The target is a LysR family transcriptional regulator from Marinomonas, possibly just one domain of it. The site is mostly helical and mixes hydrophobic side chains with acidic and basic ones. The binder is a nanobody, numbered sequentially along its chain. None of these designs has been made or tested, so structures and outcomes alike are computed.

Target sequence: MLNNQHLNTFNTLVECKSFTLAAKELNLTQPAVTQHIQKLERELERLLVVRQGKSIEMTPEGEQLYGYIQKVMKEYRLFRKSWDELPSNDGRVDAA

Starting nanobody, the first working design: EVQLVESGGGLVQPGGSLRLSCAASGFTISTYSMAWFRQAPGKEREFVAESTPFGATEYGASVVGRFTMSRDDSKNTVYLQMNSLRAEDTAVYYCAALRRYIFGVTIHYWGQGTLVTVSS

Modelled complex:
Amino acid sequence: MLNNQHLNTFNTLVECKSFTLAAKELNLTQPAVTQHIQKLERELERLLVVRQGKSIEMTPEGEQLYGYIQKVMKEYRLFRKSWDELPSNDGRVDAA
Amino acid sequence: EVQLVESGGGLVQPGGSLRLSCAASGFTISTYSMAWFRQAPGKEREFVAESTPFGATEYGASVVGRFTMSRDDSKNTVYLQMNSLRAEDTAVYYCAALRRYIFGVTIHYWGQGTLVTVSS
């Protein structure tokens, strides 16, 4: 089963295109970012990113995973919106 | 200093069009999801549109088909083309820079807003 923390690390890494920036954004060390990516790649049995100097690029498999993560995020947002609109103490949370 | 500055708001008749701009300074938009939100008087802030760093777009149900968001990373600017405007589109429109996670979202920066008024 894919770990959500590792998926978030992958998503942030490819959007930031930098291990340094991703680590700062996630409040992680650079080795922890690397470890999360390595664990994902081991579980999926595919390379997801390649380094080009200090930058990174996605493999085609990485692009497929990125697309999957966007779908998961959207479904969670839709669920939270519907859930938070349920009648209760009239409290509502906009999770946009 | 980080700023997001919206412009292009104004008064327009129903059925009309407006194009909003949001210029960023103090950071580059290329690694952020950029989004538009709006807030009508007496209502909660509502999601309008989002553009991810890799070019995917998403729209709120109330505006899909009428609004188009775009980004120009080279100009550090995002746009919202608003067509077929209706009275219920009257609101202050805010630009935002954000990151989404499976568990939620962090909004890093907000603009000050630009007022759009749709009335006959």
């Amino acid at each position: 089963m894919l770990n959500n923390q590792h998926l978030n690390t992958f998503n942030t890494l490819v959007e930031c295109k930098s291990f340094t920036l991703a680590a700062k954004e996630l409040n992680l060390t650079q080795p922890a970012v690397t470890q999360h990516i390595q664990k994902l790649e081991r579980e999926l049995e595919r390379l997801l990113v390649v380094r080009q100097g200090k930058s990174i690029e996605m493999t085609p498999e990485g692009e497929q995973l990125y697309g999957y993560i966007q779908k998961v995020m959207k479904e969670y947002r839709l669920f939270r919106k519907s859930w938070d609109e349920l009648p209760s103490n009239d409290g509502r949370v906009d999770a946009a | 200093e980080v700023q997001l500055v919206e412009s292009g708001g104004g008064l327009v008749q129903p059925g009309g069009s407006l194009r909003l701009s949001c210029a960023a300074s103090g950071f580059t938009i290329s690694t952020y999801s950029m989004a538009w939100f709006r807030q009508a008087p007496g209502k909660e802030r509502e999601f309008v549109a989002e553009s991810t760093p890799f070019g995917a777009t998403e729209y709120g149900a109330s505006v899909v088909g009428r609004f188009t968001m775009s980004r120009d990373d080279s100009k550090n600017t995002v746009y919202l083309q608003m067509n077929s405007l209706r009275a219920e589109d009257t609101a202050v429109y805010y630009c935002a820079a954000l990151r989404r996670y499976i568990f939620g979202v962090t909004i890093h920066y907000w603009g000050q807003g630009t007022l759009v008024t749709v009335s006959s």

Round 1 combines Pro53Leu in CDR2 with Arg99Ile and Gly104Ser in CDR3. Pro53 rests on target Glu15, Arg99 grazes target Glu15, Cys16 and Glu25, and Gly104 has no steady partner. The variant's predicted binding falls far below the working design's, and no reliable pose emerges. Removing a positive charge near two glutamates may contribute.

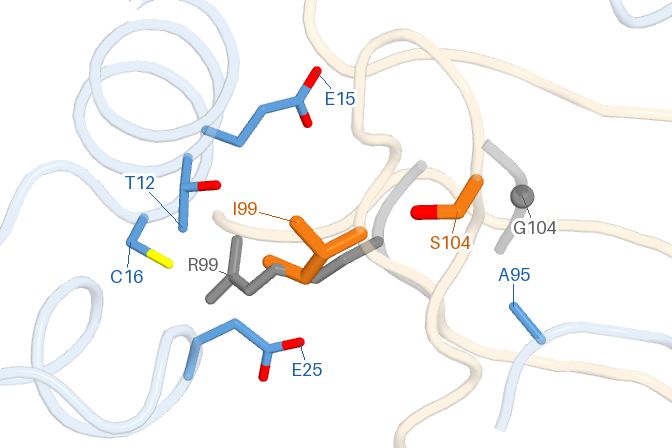
Arg99Ile and Gly104Ser with target Thr12, Glu15, Cys16 and Glu25 (old side chains gray, new ones orange, target residues blue). Here and below, any dashes link polar atoms that lie close in one sampled model; the text goes by what most predictions agree on, which may be fewer bonds.

Round 2 makes Thr52Leu, Pro53Leu and Ile102Phe. Thr52 brushes target Tyr66 and Gln70, and Pro53 meets Glu15. Ile102 nestles among target Asn4, Leu7, Asn8, Val72 and Met73, its backbone hydrogen-bonded to Asn8. Following these edits, the binder is expected to bind far less tightly. Its placement is uncertain, perhaps because the ring crowds that pocket or CDR2 needs its proline.

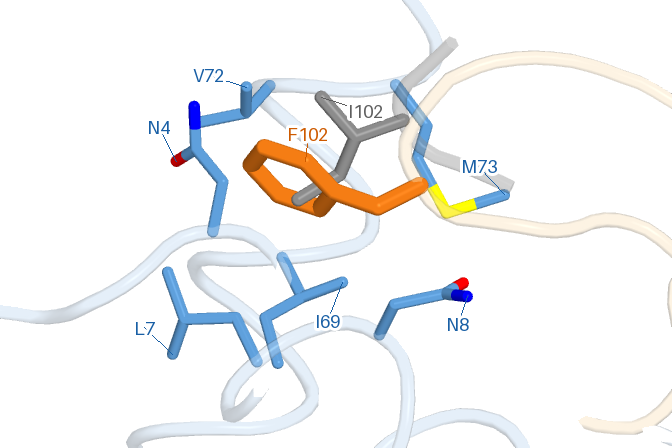
Ile102Phe with target Asn4, Leu7, Asn8, Val72 and Met73.

Round 3 tries Thr52Ile, Phe54Thr and Gly104Gln. Thr52 and Gly104 contribute little contact, while Phe54 in CDR2 lies against target Val14, Glu15, Met58 and Tyr66. Under these edits, predicted binding is worse. Ile52 and Gln104 add nothing steady, and Thr54 keeps only Tyr66, now with a hydrogen bond. Lost ring packing probably outweighs gains elsewhere, including a salt bridge from binder Arg100 to target Glu15.

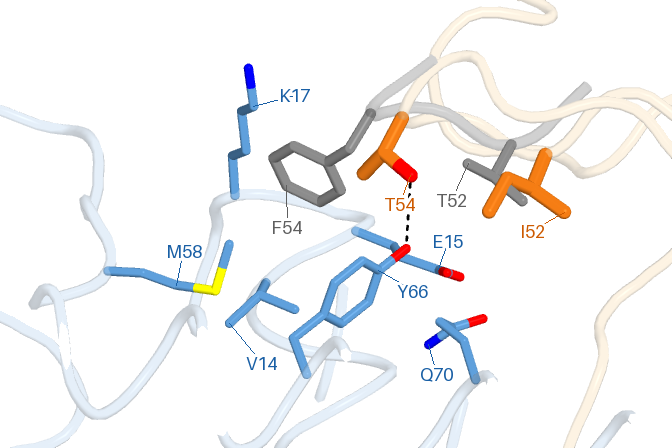
Phe54Thr and Thr52Ile with target Val14, Glu15, Met58, Tyr66 and Gln70.

Round 4 pairs Ile102Val with Phe103Ile in CDR3. Ile102 occupies the pocket by target Leu7, and Phe103 touches target Asn4. The variant is predicted to underperform the working design badly, with no dependable pose. Both side chains shrink, which may leave the loop too little surface to anchor it.

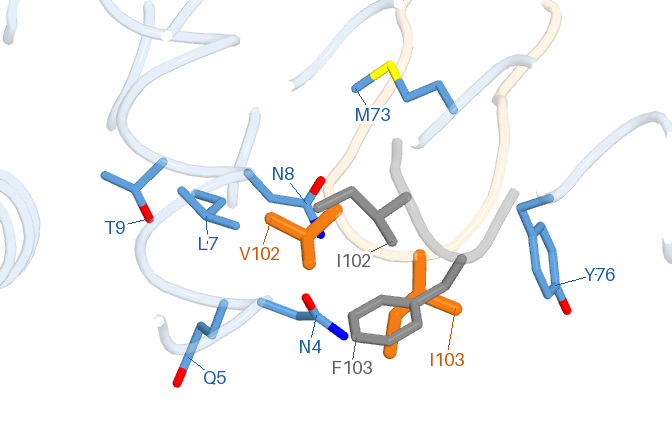
Ile102Val and Phe103Ile, laid onto the earlier pose, with target Asn4, Leu7, Asn8, Met73 and Tyr76.

Round 5 introduces Thr31Pro in CDR1 and Phe103Tyr. Thr31 contacts target Glu15 and Cys16, and Phe103 contacts Asn4. After these edits, the binder is expected to hold more tightly, and it becomes the working design. Pro31 retains Cys16, while Tyr103 adds a hydrogen bond to Asn4 and reaches target Tyr76. Binder Arg99 also gains a hydrogen bond to target Thr12. The new hydroxyl plausibly helps, though its effect cannot be separated from the proline's.

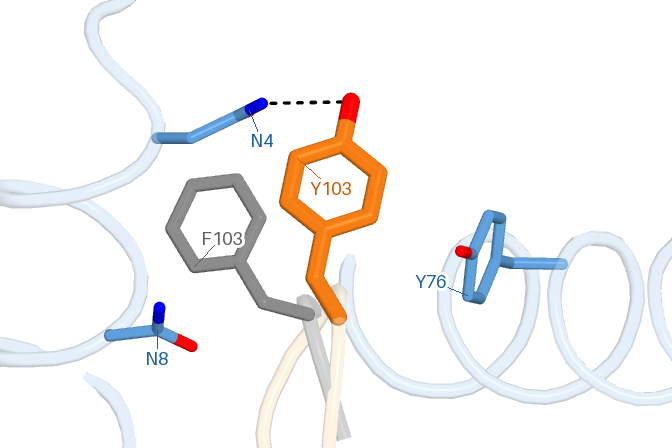
Phe103Tyr with target Asn4, Asn8 and Tyr76.

Round 6 brings Tyr103Arg and His108Pro. Tyr103 engages target Asn4 and Tyr76, and His108 in CDR3 hydrogen-bonds to target Glu25. With this pair, computed binding is much worse and the pose is unresolved. Arginine gives up the aromatic ring, and proline cannot donate a hydrogen bond, so either could be responsible.

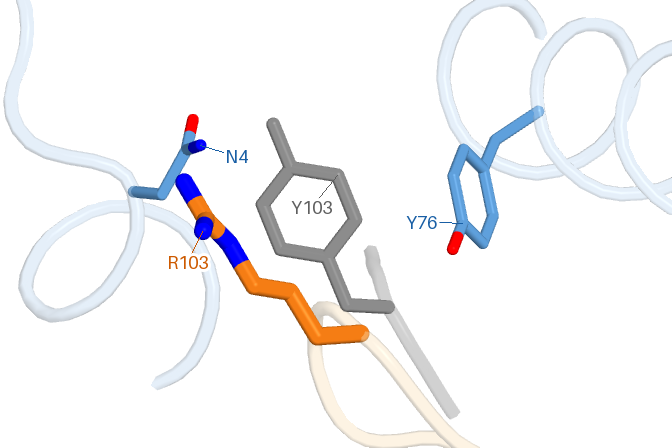
Tyr103Arg, laid onto the earlier pose, with target Asn4 and Tyr76.

Round 7 makes Phe54Met, Glu58Gly and Tyr103Phe. Phe54 covers the patch around target Val14, Glu58 in CDR2 forms a salt bridge with target Arg77, and Tyr103 hydrogen-bonds to Asn4. The variant's modelled binding trails the working design's. Met54 retains only Val14 and Tyr66, Gly58 loses the bridge, and Phe103 keeps its packing without the hydrogen bond. These losses probably add up.

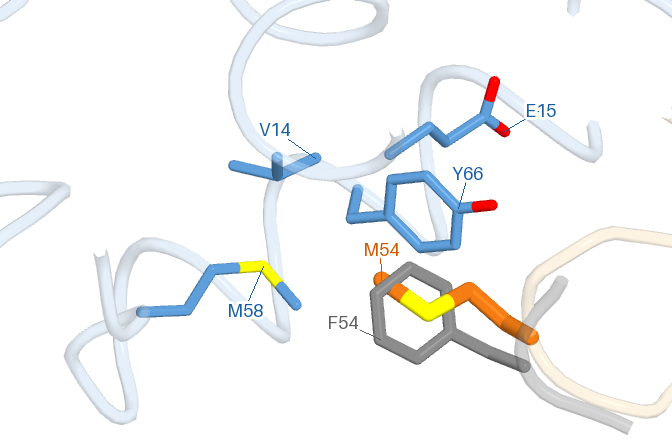
Phe54Met with target Val14, Glu15, Met58 and Tyr66.

Round 8 tries Phe54Tyr and Arg99Tyr. Phe54 sits on its usual patch, and in this working design Arg99 bridges target Glu15 and Glu25 while bonding to Thr12. Following the edits, the binder is predicted to bind much more weakly and cannot be placed with confidence. Tyrosine cannot replace those salt bridges, and a hydroxyl at 54 may also fit poorly.

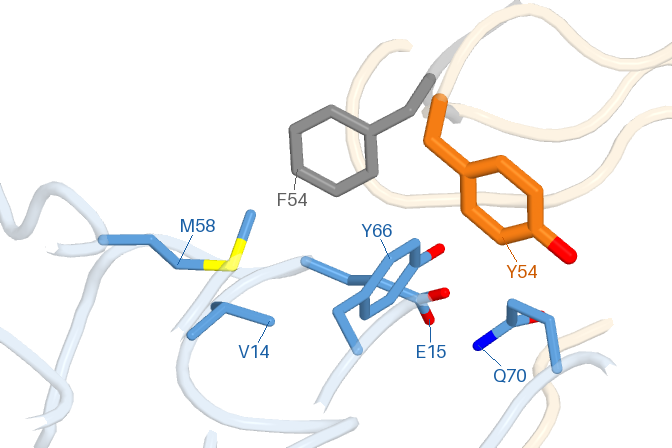
Phe54Tyr, laid onto the earlier pose, with target Val14, Glu15, Met58 and Tyr66.

Round 9 pairs Ser30Asp in CDR1 with Arg100Tyr in CDR3. Ser30 skims target Glu15, and Arg100 leans on target Arg77 despite their like charges. Under these edits, predicted binding is far worse, with no settled pose. Both make the binder more negative near an acidic part of the site, which may outweigh any relief of repulsion at Arg77.

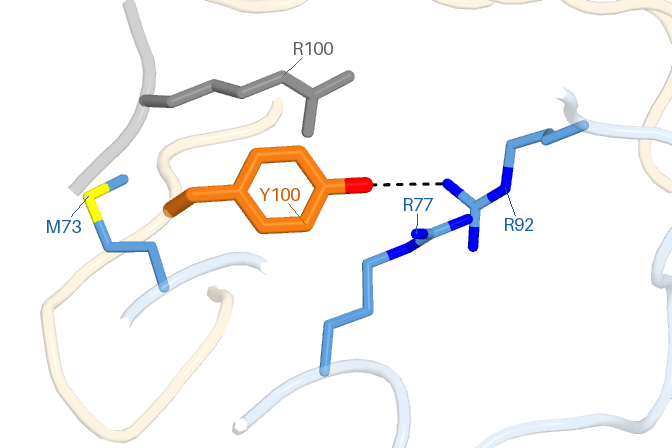
Arg100Tyr with target Met73 and Arg77.

Round 10 makes Thr52Asn and Ile102Leu. Thr52 now has no steady contact, and Ile102 fills the pocket by target Leu7. The variant is predicted to outperform the working design and replaces it. Asn52 hydrogen-bonds to target Tyr66. Leu102 gives up Met73 but keeps the remaining pocket contacts and the backbone bond to Asn8, while binder Arg99 loses its bond to Thr12. A likely reading is that asparagine adds a useful polar contact and leucine still suits the pocket.

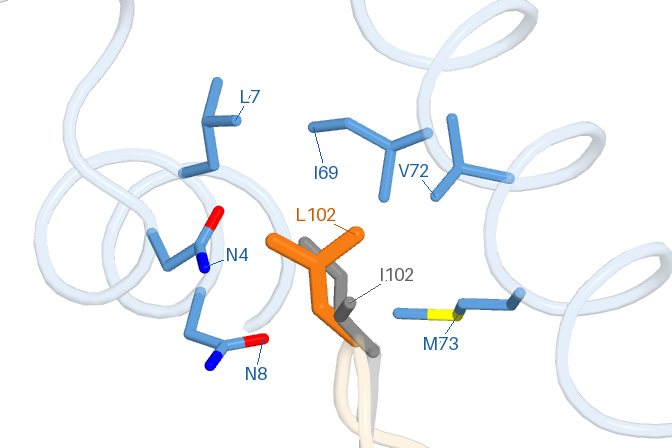
Ile102Leu with target Asn4, Leu7, Asn8, Val72 and Met73.

Round 11 combines Phe54Trp and Tyr103Leu. Phe54 spans target Val14, Glu15, Met58 and Tyr66, and Tyr103 now rests only on Tyr76. After these edits, the binder is expected to bind far less tightly. Yet Trp54 trades Glu15 for target Lys17 and hydrogen-bonds to the Val14 backbone, and Leu103 still reaches Tyr76. The contacts do not explain so large a drop.

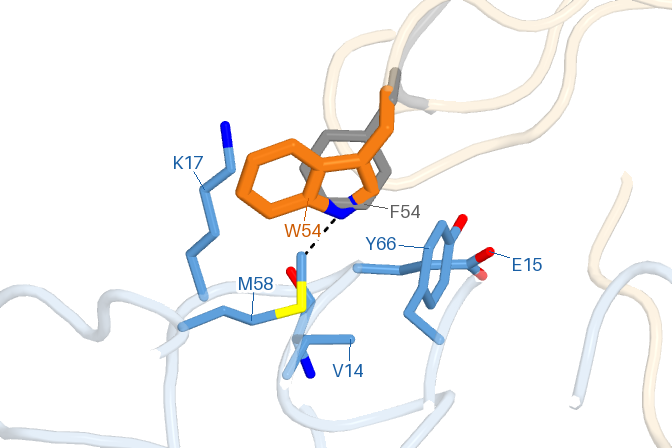
Phe54Trp with target Val14, Glu15, Lys17, Met58 and Tyr66.

Round 12 introduces Pro31Thr, Ser33Tyr and Asn52Thr. Pro31 touches target Cys16, Ser33 in CDR1 has no steady partner, and Asn52 bonds to target Tyr66. With these edits, modelled binding is worse. Thr31 keeps Cys16 and Tyr33 hydrogen-bonds to target Glu15 and Gln70, but Thr52 loses the Tyr66 bond. Binder Arg99 also loses its bridge to Glu15, and Leu102 its contact with Val72. The new tyrosine may be competing with Arg99 for the glutamate.

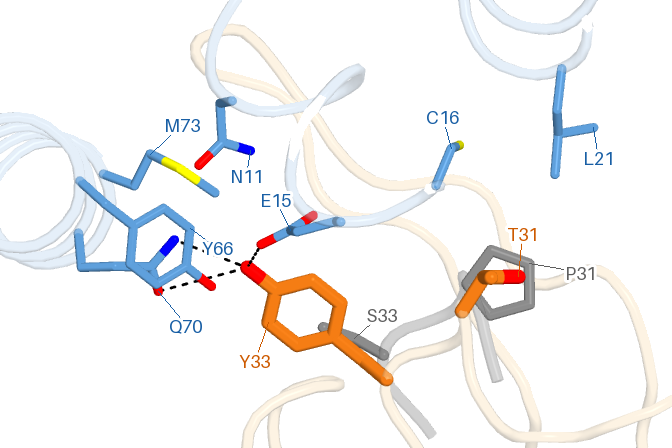
Pro31Thr and Ser33Tyr with target Glu15, Cys16 and Gln70.

Round 13 makes Pro31Ile, Glu58Asp and His108Lys. Pro31 meets target Cys16, Glu58 bridges target Lys74 and Arg77, and His108 hydrogen-bonds to Glu25. The variant's predicted binding surpasses the working design's, so all three edits carry forward. Ile31 and Asp58 preserve their predecessors' contacts, while Lys108 forms a salt bridge with Glu25. Lysine is more reliably charged than histidine, a plausible source of the gain, though the edits are not separated.

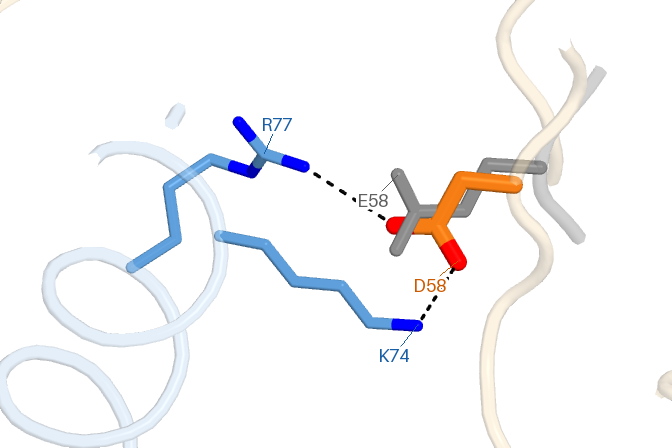
Glu58Asp with target Lys74 and Arg77.

Round 14 tries Arg99Pro, Leu102Tyr and Tyr103Phe. Arg99 pairs with target Glu15 and Glu25, Leu102 occupies the Leu7 pocket, and Tyr103 lies on Tyr76. Following these edits, the binder is predicted to hold far more weakly, and no trustworthy pose is found. Losing the charge and forcing a ring into the pocket are both plausible causes.

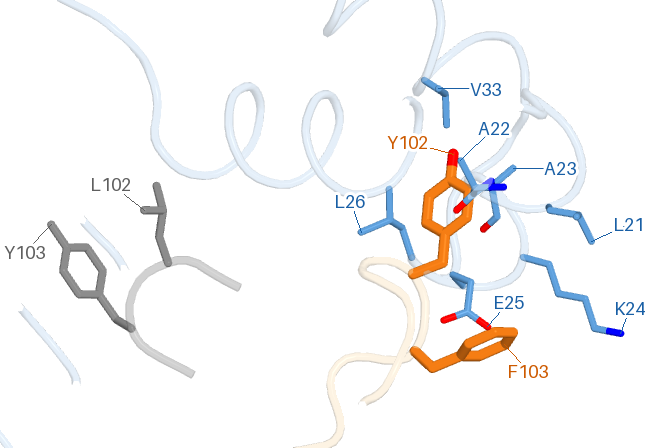
Leu102Tyr and Tyr103Phe, laid onto the earlier pose, with target Leu21, Glu25 and Leu26.

Round 15 pairs Ile31Lys with Phe54Val. Ile31 touches target Cys16, and Phe54 covers the patch between target Val14 and Tyr66. Under these edits, computed binding is far worse. Lys31 keeps Cys16, bonds to its backbone and reaches target Leu21, but Val54 touches only Tyr66. Leaving most of that patch uncovered is the likelier cost.

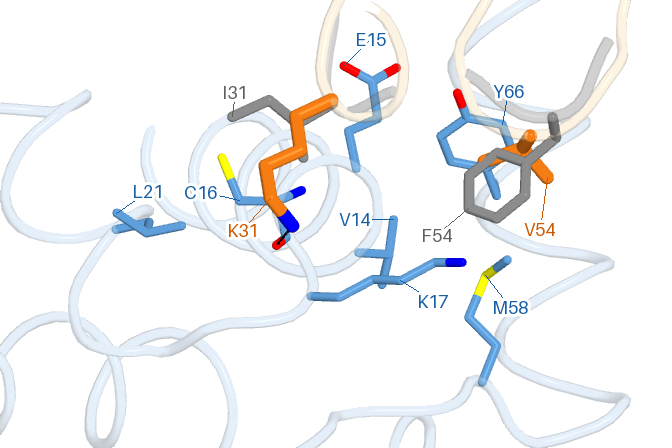
Phe54Val and Ile31Lys with target Val14, Cys16, Leu21, Met58 and Tyr66.

Round 16 makes Arg99Asn, Tyr101Phe and Tyr103Val. Arg99 bridges target Glu15 and Glu25, Tyr101 in CDR3 rests on target Asn8, and Tyr103 on Tyr76. The variant is predicted to fall far short of the working design, and its pose is uncertain. Every replacement of Arg99 has ended this way, which suggests that the arginine matters, although other edits always accompany it.

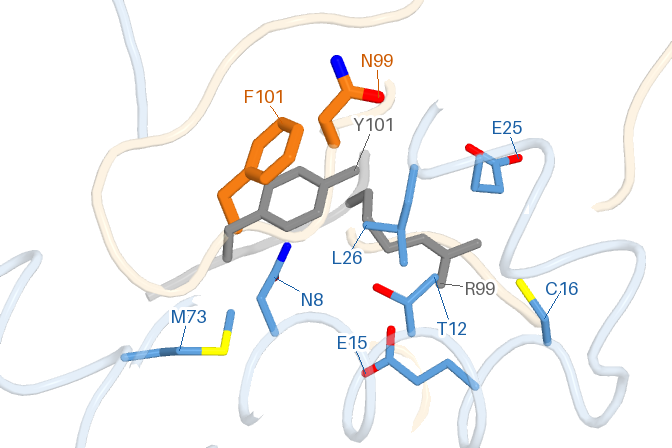
Tyr101Phe and Arg99Asn with target Asn8, Thr12, Glu15 and Glu25.

The best design is the one from round 13, carrying Thr31Ile, Thr52Asn, Glu58Asp, Ile102Leu, Phe103Tyr and His108Lys relative to the start. Its modelled interface is confident, and its predicted binding is far better than the starting nanobody's.

Final sequence: EVQLVESGGGLVQPGGSLRLSCAASGFTISIYSMAWFRQAPGKEREFVAESNPFGATDYGASVVGRFTMSRDDSKNTVYLQMNSLRAEDTAVYYCAALRRYLYGVTIKYWGQGTLVTVSS

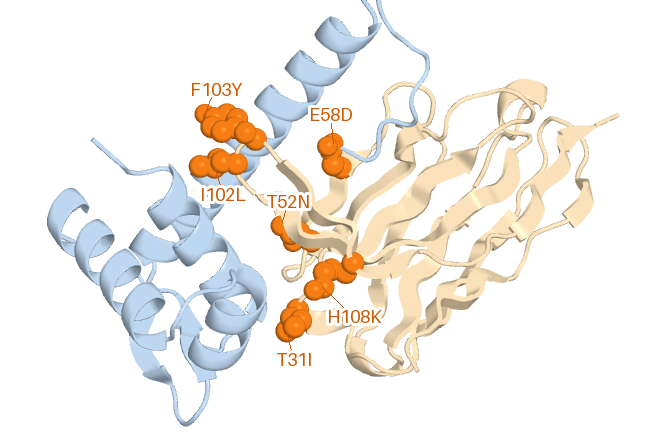
The whole final complex, with the target pale blue, the binder pale orange and side chains that differ from the start as orange spheres.

The predictions favor well-fitted packing supported by matched charges, though no edit is tested alone. Binder position 102 suits leucine or isoleucine against target Asn4, Leu7, Asn8 and Val72, with its backbone bonded to Asn8. Position 54 favors phenylalanine across target Val14, Glu15, Met58 and Tyr66, with Asn52 bonding to Tyr66. Tyrosine at 103 against target Tyr76 and isoleucine or proline at 31 against Cys16 extend the packing. Target Glu15 and Glu25 call for positive partners, here Arg99 and Lys108, while target Lys74 and Arg77 call for an acid at binder position 58.

The predictions also favor keeping binder Pro53, Arg100 and Tyr101. They argue against replacing Arg99 or Phe54, putting a ring or valine at 102, or using a nonaromatic residue at 103. New hydrogen bonds are not enough when established packing or salt bridges are lost along the way.